Side-chain replacements in a minibinder against an NTF2 family protein

The starting design was a helical, 76-residue minibinder that sat with its third and fourth helices against a nuclear transport factor 2 family protein from Halieaceae. All structures and outcomes here came from computation, not from laboratory measurement.

Target sequence: MNKLEQRLEEMEQQLRHLRAEQAIRQLKARYLNACDRQDPEAVRACFAEGEVIIDMSYFGQCHNRDEFVDGIFVPRGCHDYVLDMHHCANPEIEVLDEQQARGTWSLNYRNINTRDQTLTLLSALYHDEYRCIDGDWKISRSRTEYRTVLSCSYAPGTLEVNIAARSLAQVD

Starting binder: SELRKRIIEEAKESLERIAKRFPESAAKLRELYNKFMERNSEVESILKHFRDFLKRAEKMPEEEVITGLVMFNRLF

In silico complex, binder last:
Amino acid sequence: MNKLEQRLEEMEQQLRHLRAEQAIRQLKARYLNACDRQDPEAVRACFAEGEVIIDMSYFGQCHNRDEFVDGIFVPRGCHDYVLDMHHCANPEIEVLDEQQARGTWSLNYRNINTRDQTLTLLSALYHDEYRCIDGDWKISRSRTEYRTVLSCSYAPGTLEVNIAARSLAQVD
Amino acid sequence: SELRKRIIEEAKESLERIAKRFPESAAKLRELYNKFMERNSEVESILKHFRDFLKRAEKMPEEEVITGLVMFNRLF
């Protein structure tokens, strides 16, 4: 193999990594947007089939996408009184090979609950693993590390702070 | 269902063991537990996650238990 052919192979591998990273960014955005519009099948489609560990810290683990979607997301998140917004930023993505990648994301999460009249602002980190299956990148593991929480009760003219803490340290 | 009733029983047993560890907070712990159960006693999958949290919480420091119970109430 001559130097030109070796260089072309290196460039092709770099392009595959860049395309994988872009696909993973799109996957994460698609997942979060599906959560916010309360679309269970779009959420399910973002995860791999089979064994998938979804670690929600205090809320426990799910061991496949169906346990997460049908057992948590639908009964908790798919109500008219749940007004969610998930924004991720600052991704650090590492493509390990053609089938595997991992990433960390900073989450800025806002929940408005119109049943209870509460506002919750929460920050967290996602620690994700991804697999490429039949040409499609899927979430194959996700761990949420909660960092900060601000929860308020709202009424006309007032906003009463109920908790403002690191999620692990302070509850008043 | 029979499974749901057992999950609720196990959750309550864990909560009472936790309350024994933190007697000054026992009323608050029971309040948070009762609030959650009033909203969620019919949803088996959510109850399983709550019961499992309470089992883990038997060995947690007080502040972490309260944070977890608050998080369950605010996000569930």

The binder's third helix ran past target Gly71, Ile72 and Pro75 and hydrogen-bonded to the backbone of target Tyr58 and Phe59. Its fourth helix covered those two aromatic residues and reached the neighbouring strands.

The first candidate changed phenylalanine 53 to histidine and phenylalanine 76 to leucine. The former rested on target Tyr58 from the third helix, and the latter, at the binder's tail, on target Phe59 and Ile72. This binder was predicted to match the starting baseline, which stayed. Its His53 kept the contact and added a hydrogen bond to the backbone, while Leu76 met target Ile72 and Arg76, suggesting a fair exchange overall.

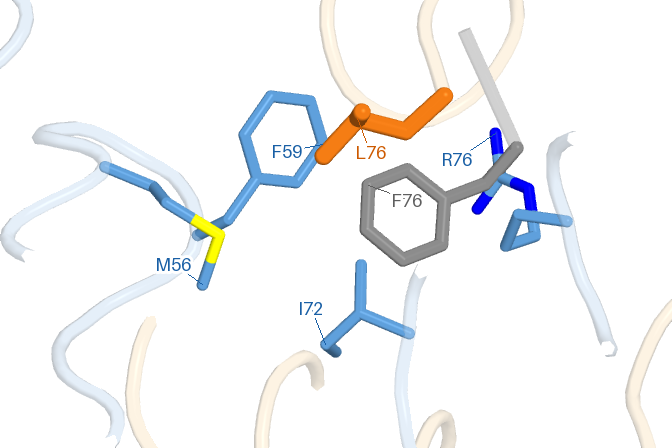
Phenylalanine 76 to leucine near target Phe59, Ile72 and Arg76, with the old side chain gray, the new one orange and target residues blue. Each close-up shows one of several predicted models, with close polar atoms joined by dashes; the discussion ignores those that don't recur across predictions.

Next, histidine 49 to isoleucine replaced a third-helix residue that touched target Ile72 and hydrogen-bonded to the Phe59 backbone. In the model, this variant seemed to bind less strongly than the baseline. Isoleucine touched both target residues, but its side chain cannot form hydrogen bonds, the likely cost.

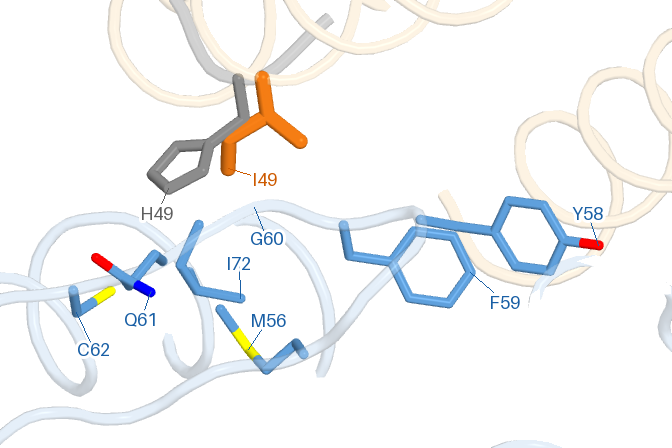
Histidine 49 to isoleucine beside target Phe59 and Ile72.

Serine 45 to asparagine came with phenylalanine 72 to tyrosine. The serine, in the third helix, hydrogen-bonded to the target's Gly71 backbone; the phenylalanine, in the fourth, lay against target Tyr58 and Phe59. Carrying both, the binder formed a far weaker predicted interaction. Its Asn45 lost the hydrogen bond, and a new one from Tyr72 to the target's Tyr58 backbone apparently did not compensate, though neither replacement was isolated.

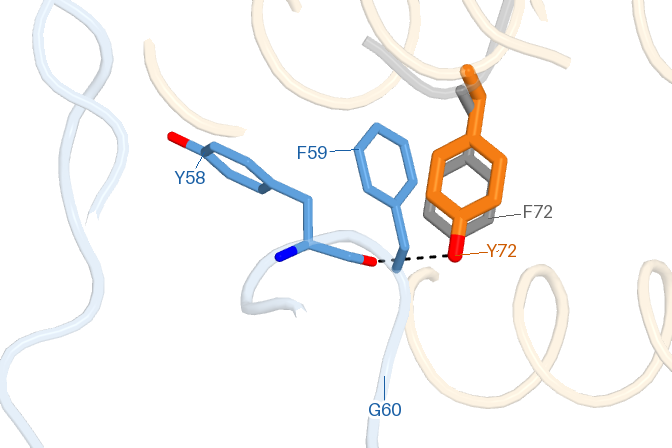
Phenylalanine 72 to tyrosine beside target Tyr58, Phe59 and Gly60.

In the fourth helix, glutamate 63 to tyrosine and valine 70 to threonine altered residues that grazed target Val171 and leaned on target Ile163, respectively. Modelled engagement likely remained steady. The tyrosine only brushed target Arg166 and the threonine kept valine's contact, so little seemed to change.

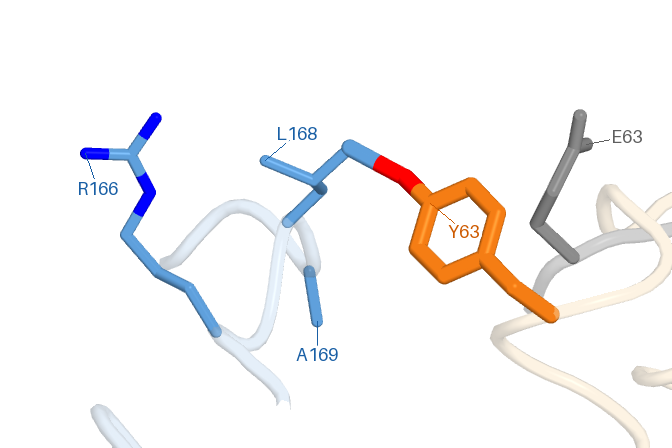
Glutamate 63 to tyrosine near target Arg166, Leu168 and Ala169.

Valine 70 to leucine enlarged the side chain facing target Ile163. In a word, the prediction was neutral. Leucine met the same partner, and its extra carbon apparently added little.

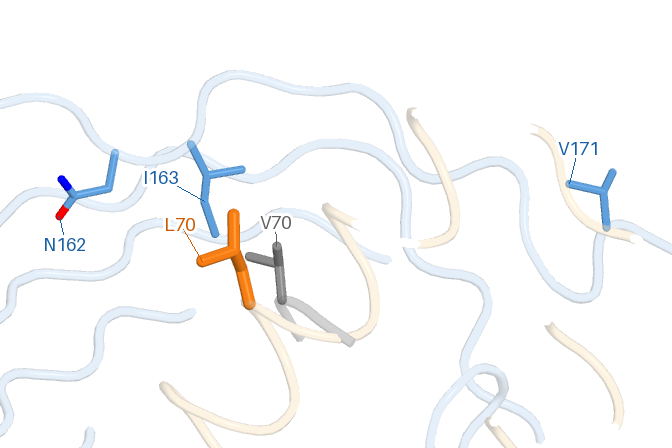
Valine 70 to leucine beside target Asn162 and Ile163.

Another candidate paired phenylalanine 53 to threonine, over target Tyr58, with threonine 67 to methionine, at a fourth-helix site that scarcely reached target Leu168. Predicted binding was far worse than the baseline's. The methionine reached target Tyr58, Val149 and Ala165, and the new threonine bonded to the Tyr58 backbone. However, binder His49 and Arg56 lost their hydrogen bonds to the target backbone, which may have outweighed those gains.

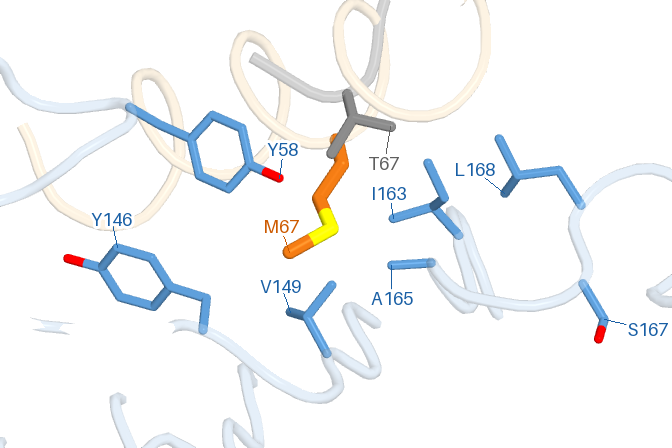
Threonine 67 to methionine among target Tyr58, Val149 and Ala165.

Threonine 67 to isoleucine changed only that loosely engaged residue near target Leu168. This binder was predicted to outbind the baseline and took its place. Isoleucine settled against target Tyr58 and Ala165, probably because it retains threonine's branched shape while offering more nonpolar surface.

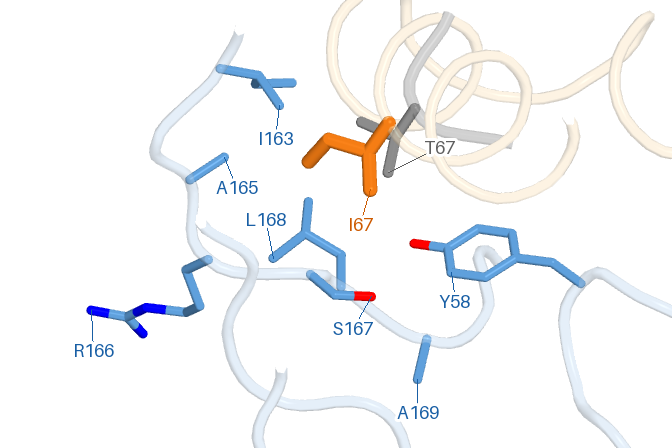
Threonine 67 to isoleucine near target Tyr58, Ala165 and Leu168.

On that background came phenylalanine 53 to methionine and valine 70 to phenylalanine, at the contacts with target Tyr58 and Ile163. The variant appeared to bind less strongly in the model. Binder Phe70 spread onto target Ser151 and Asn162, but binder Ile67 left Tyr58, and binder His49 and Arg74 lost hydrogen bonds. The pair may have disturbed the surrounding fit.

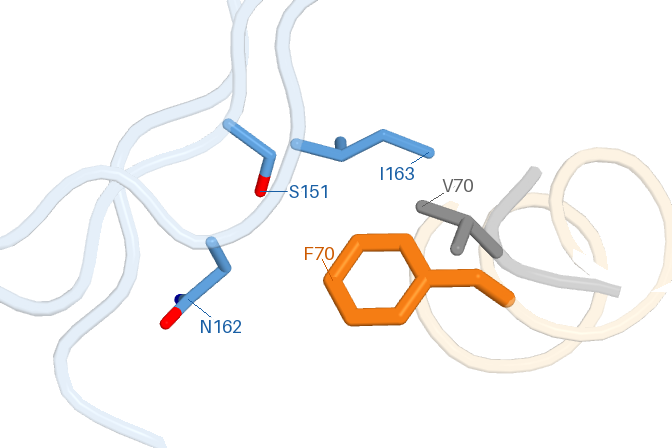
Valine 70 to phenylalanine beside target Ser151, Asn162 and Ile163.

Asparagine 40 to lysine accompanied methionine 71 to leucine. The asparagine, in the second helix, had no lasting partner, whereas the fourth-helix methionine touched target Tyr58, Phe59, Leu122, Tyr146 and Val149. With both, the binder formed a stronger predicted interaction and became the baseline. The leucine kept target Tyr58, Phe59 and Leu122, and binder Arg56 gained a hydrogen bond to the target's Ser57 backbone. Since the lysine sat near the similarly charged target Arg115, the less flexible leucine was a plausible but unproven source of the gain.

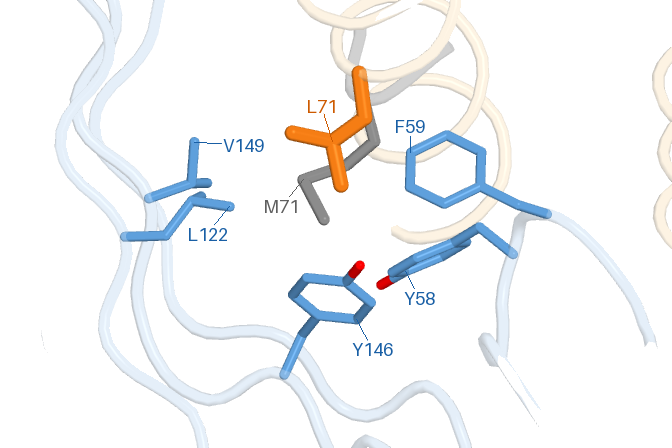
Methionine 71 to leucine among target Tyr58, Phe59 and Leu122.

Lysine 40 to tyrosine then removed that positive charge near target Arg115. Computed engagement likely faded. The tyrosine only skimmed target Pro75 and Arg76, and binder Ile46 lost touch with target Ile72. These contacts did not clearly explain the preference for lysine.

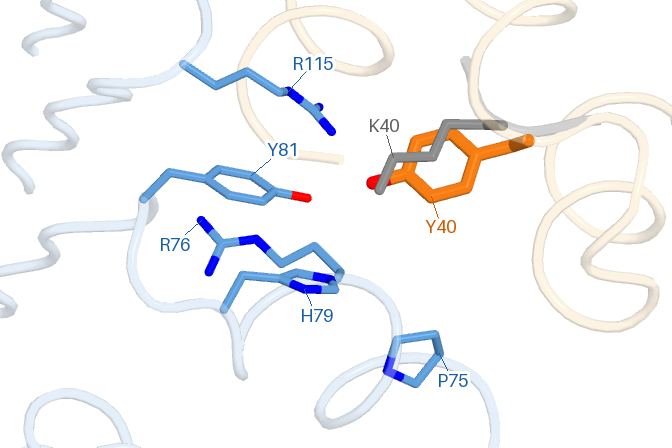
Lysine 40 to tyrosine near target Pro75, Arg76 and Arg115.

Serine 45 to valine and arginine 56 to valine replaced third-helix residues that hydrogen-bonded to the target backbone, the serine at Gly71 and the arginine at Ser57 and Tyr58. Summed up briefly, the prediction was far worse. Neither valine could make those bonds, and binder Glu64 also lost its own to target Tyr58, Leu168 and Ala169. The missing polar anchors were the probable cause.

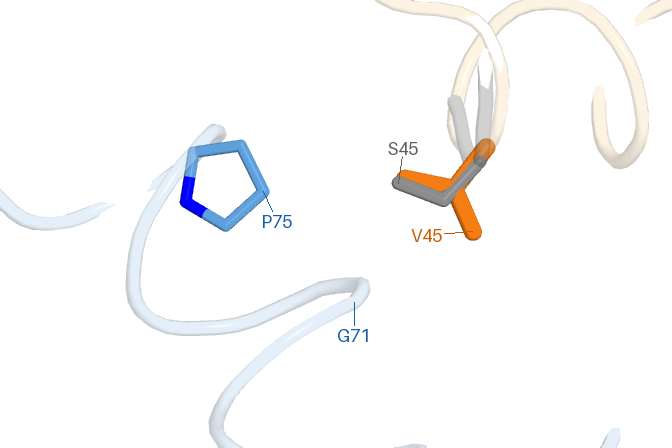
Serine 45 to valine beside target Gly71 and Pro75.

Arginine 39 to histidine, at a second-helix salt bridge with target Asp116, was combined with phenylalanine 72 to tyrosine, over target Tyr58 and Phe59. Expected binding was on par with the baseline, which stayed. The bridge disappeared, while the tyrosine again bonded to the target's Tyr58 backbone. The effects may have been small or offsetting, hinting that binder Asn45 had been the trouble in the earlier pairing.

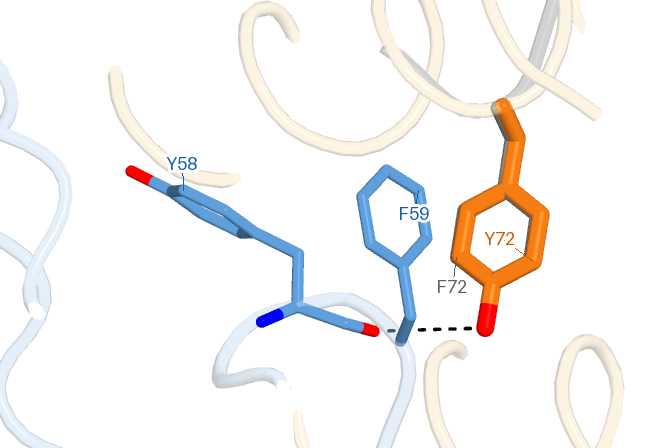
Phenylalanine 72 to tyrosine against target Tyr58 and Phe59.

Leucine 75 to isoleucine and phenylalanine 76 to methionine reshaped the binder's end. The leucine touched target Phe59, Tyr109, Asn111 and Thr120, and the phenylalanine touched target Phe59, Ile72 and Arg76. This candidate was predicted to outperform the baseline, and both replacements were kept. The partners stayed much the same, except that methionine did not reach target Arg76 and binder Ile46 shifted there from target Ile72. A subtler improvement in shape was possible, but the contacts gave no clear answer.

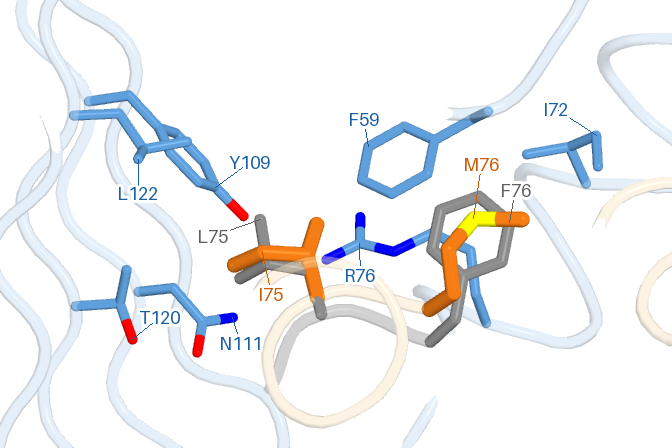
Leucine 75 to isoleucine and phenylalanine 76 to methionine near target Phe59, Ile72 and Tyr109.

Phenylalanine 53 to isoleucine exchanged the ring over target Tyr58 for a branched side chain. The modelled variant seemed to bind far less strongly. Isoleucine still touched Tyr58, but binder Phe72 no longer did, and binder His49 and Arg56 lost hydrogen bonds to the target backbone. A flat ring may hold this region in place: the His49 bond had survived histidine here, but not the candidates with threonine or methionine.

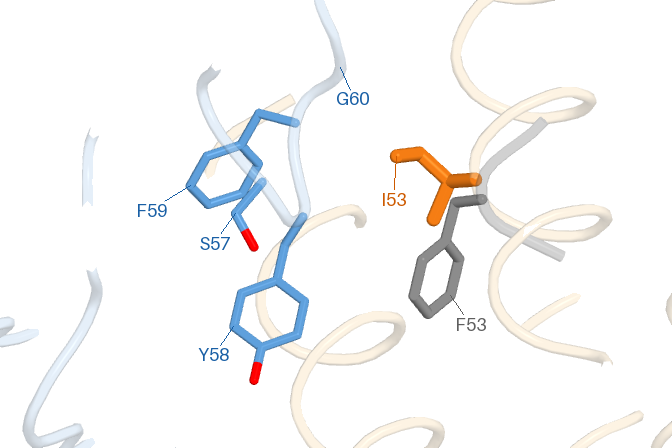
Phenylalanine 53 to isoleucine beside target Tyr58 and Phe59.

Isoleucine 75 to leucine and methionine 76 to valine revisited the end residues that shared target Phe59. Carrying these, the binder made a weaker predicted interaction than the baseline. Its backbone at position 75 lost a hydrogen bond to target Arg76, and valine met target Phe59 and Arg76 but missed Ile72, perhaps because it was too short.

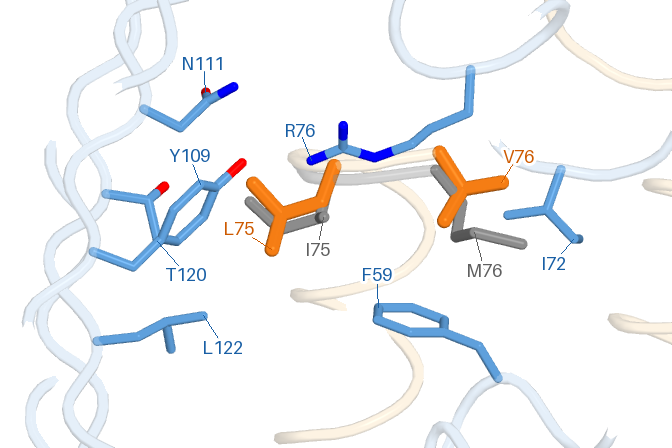
Isoleucine 75 to leucine and methionine 76 to valine near target Phe59, Ile72 and Arg76.

The best design overall carried Lys40, Ile67, Leu71, Ile75 and Met76, and its predicted binding was far better than the start's.

Final binder: SELRKRIIEEAKESLERIAKRFPESAAKLRELYNKFMERKSEVESILKHFRDFLKRAEKMPEEEVIIGLVLFNRIM

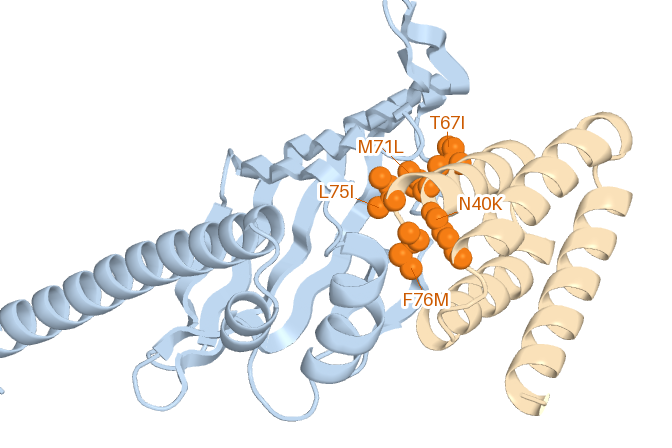
The final complex, with the target pale blue, the binder pale orange and side chains that differ from the start as orange spheres.

For this target, the predictions favored nonpolar cover around Tyr58 and Phe59, supplied by a ring at binder position 53, isoleucine at 67, leucine at 71 and an aromatic residue at 72. Binder Ile75 and Met76, favored as a pair, extended that cover to target Tyr109 and Ile72. The predictions also favored keeping binder Ser45, His49 and Arg56 as hydrogen-bond partners for the target backbone, while position 70 tolerated small or medium side chains. They argued against making those polar anchors greasy, removing the ring at 53 or putting tyrosine in place of Lys40, and, less certainly, against a bulky ring at 70 or a short side chain at 76.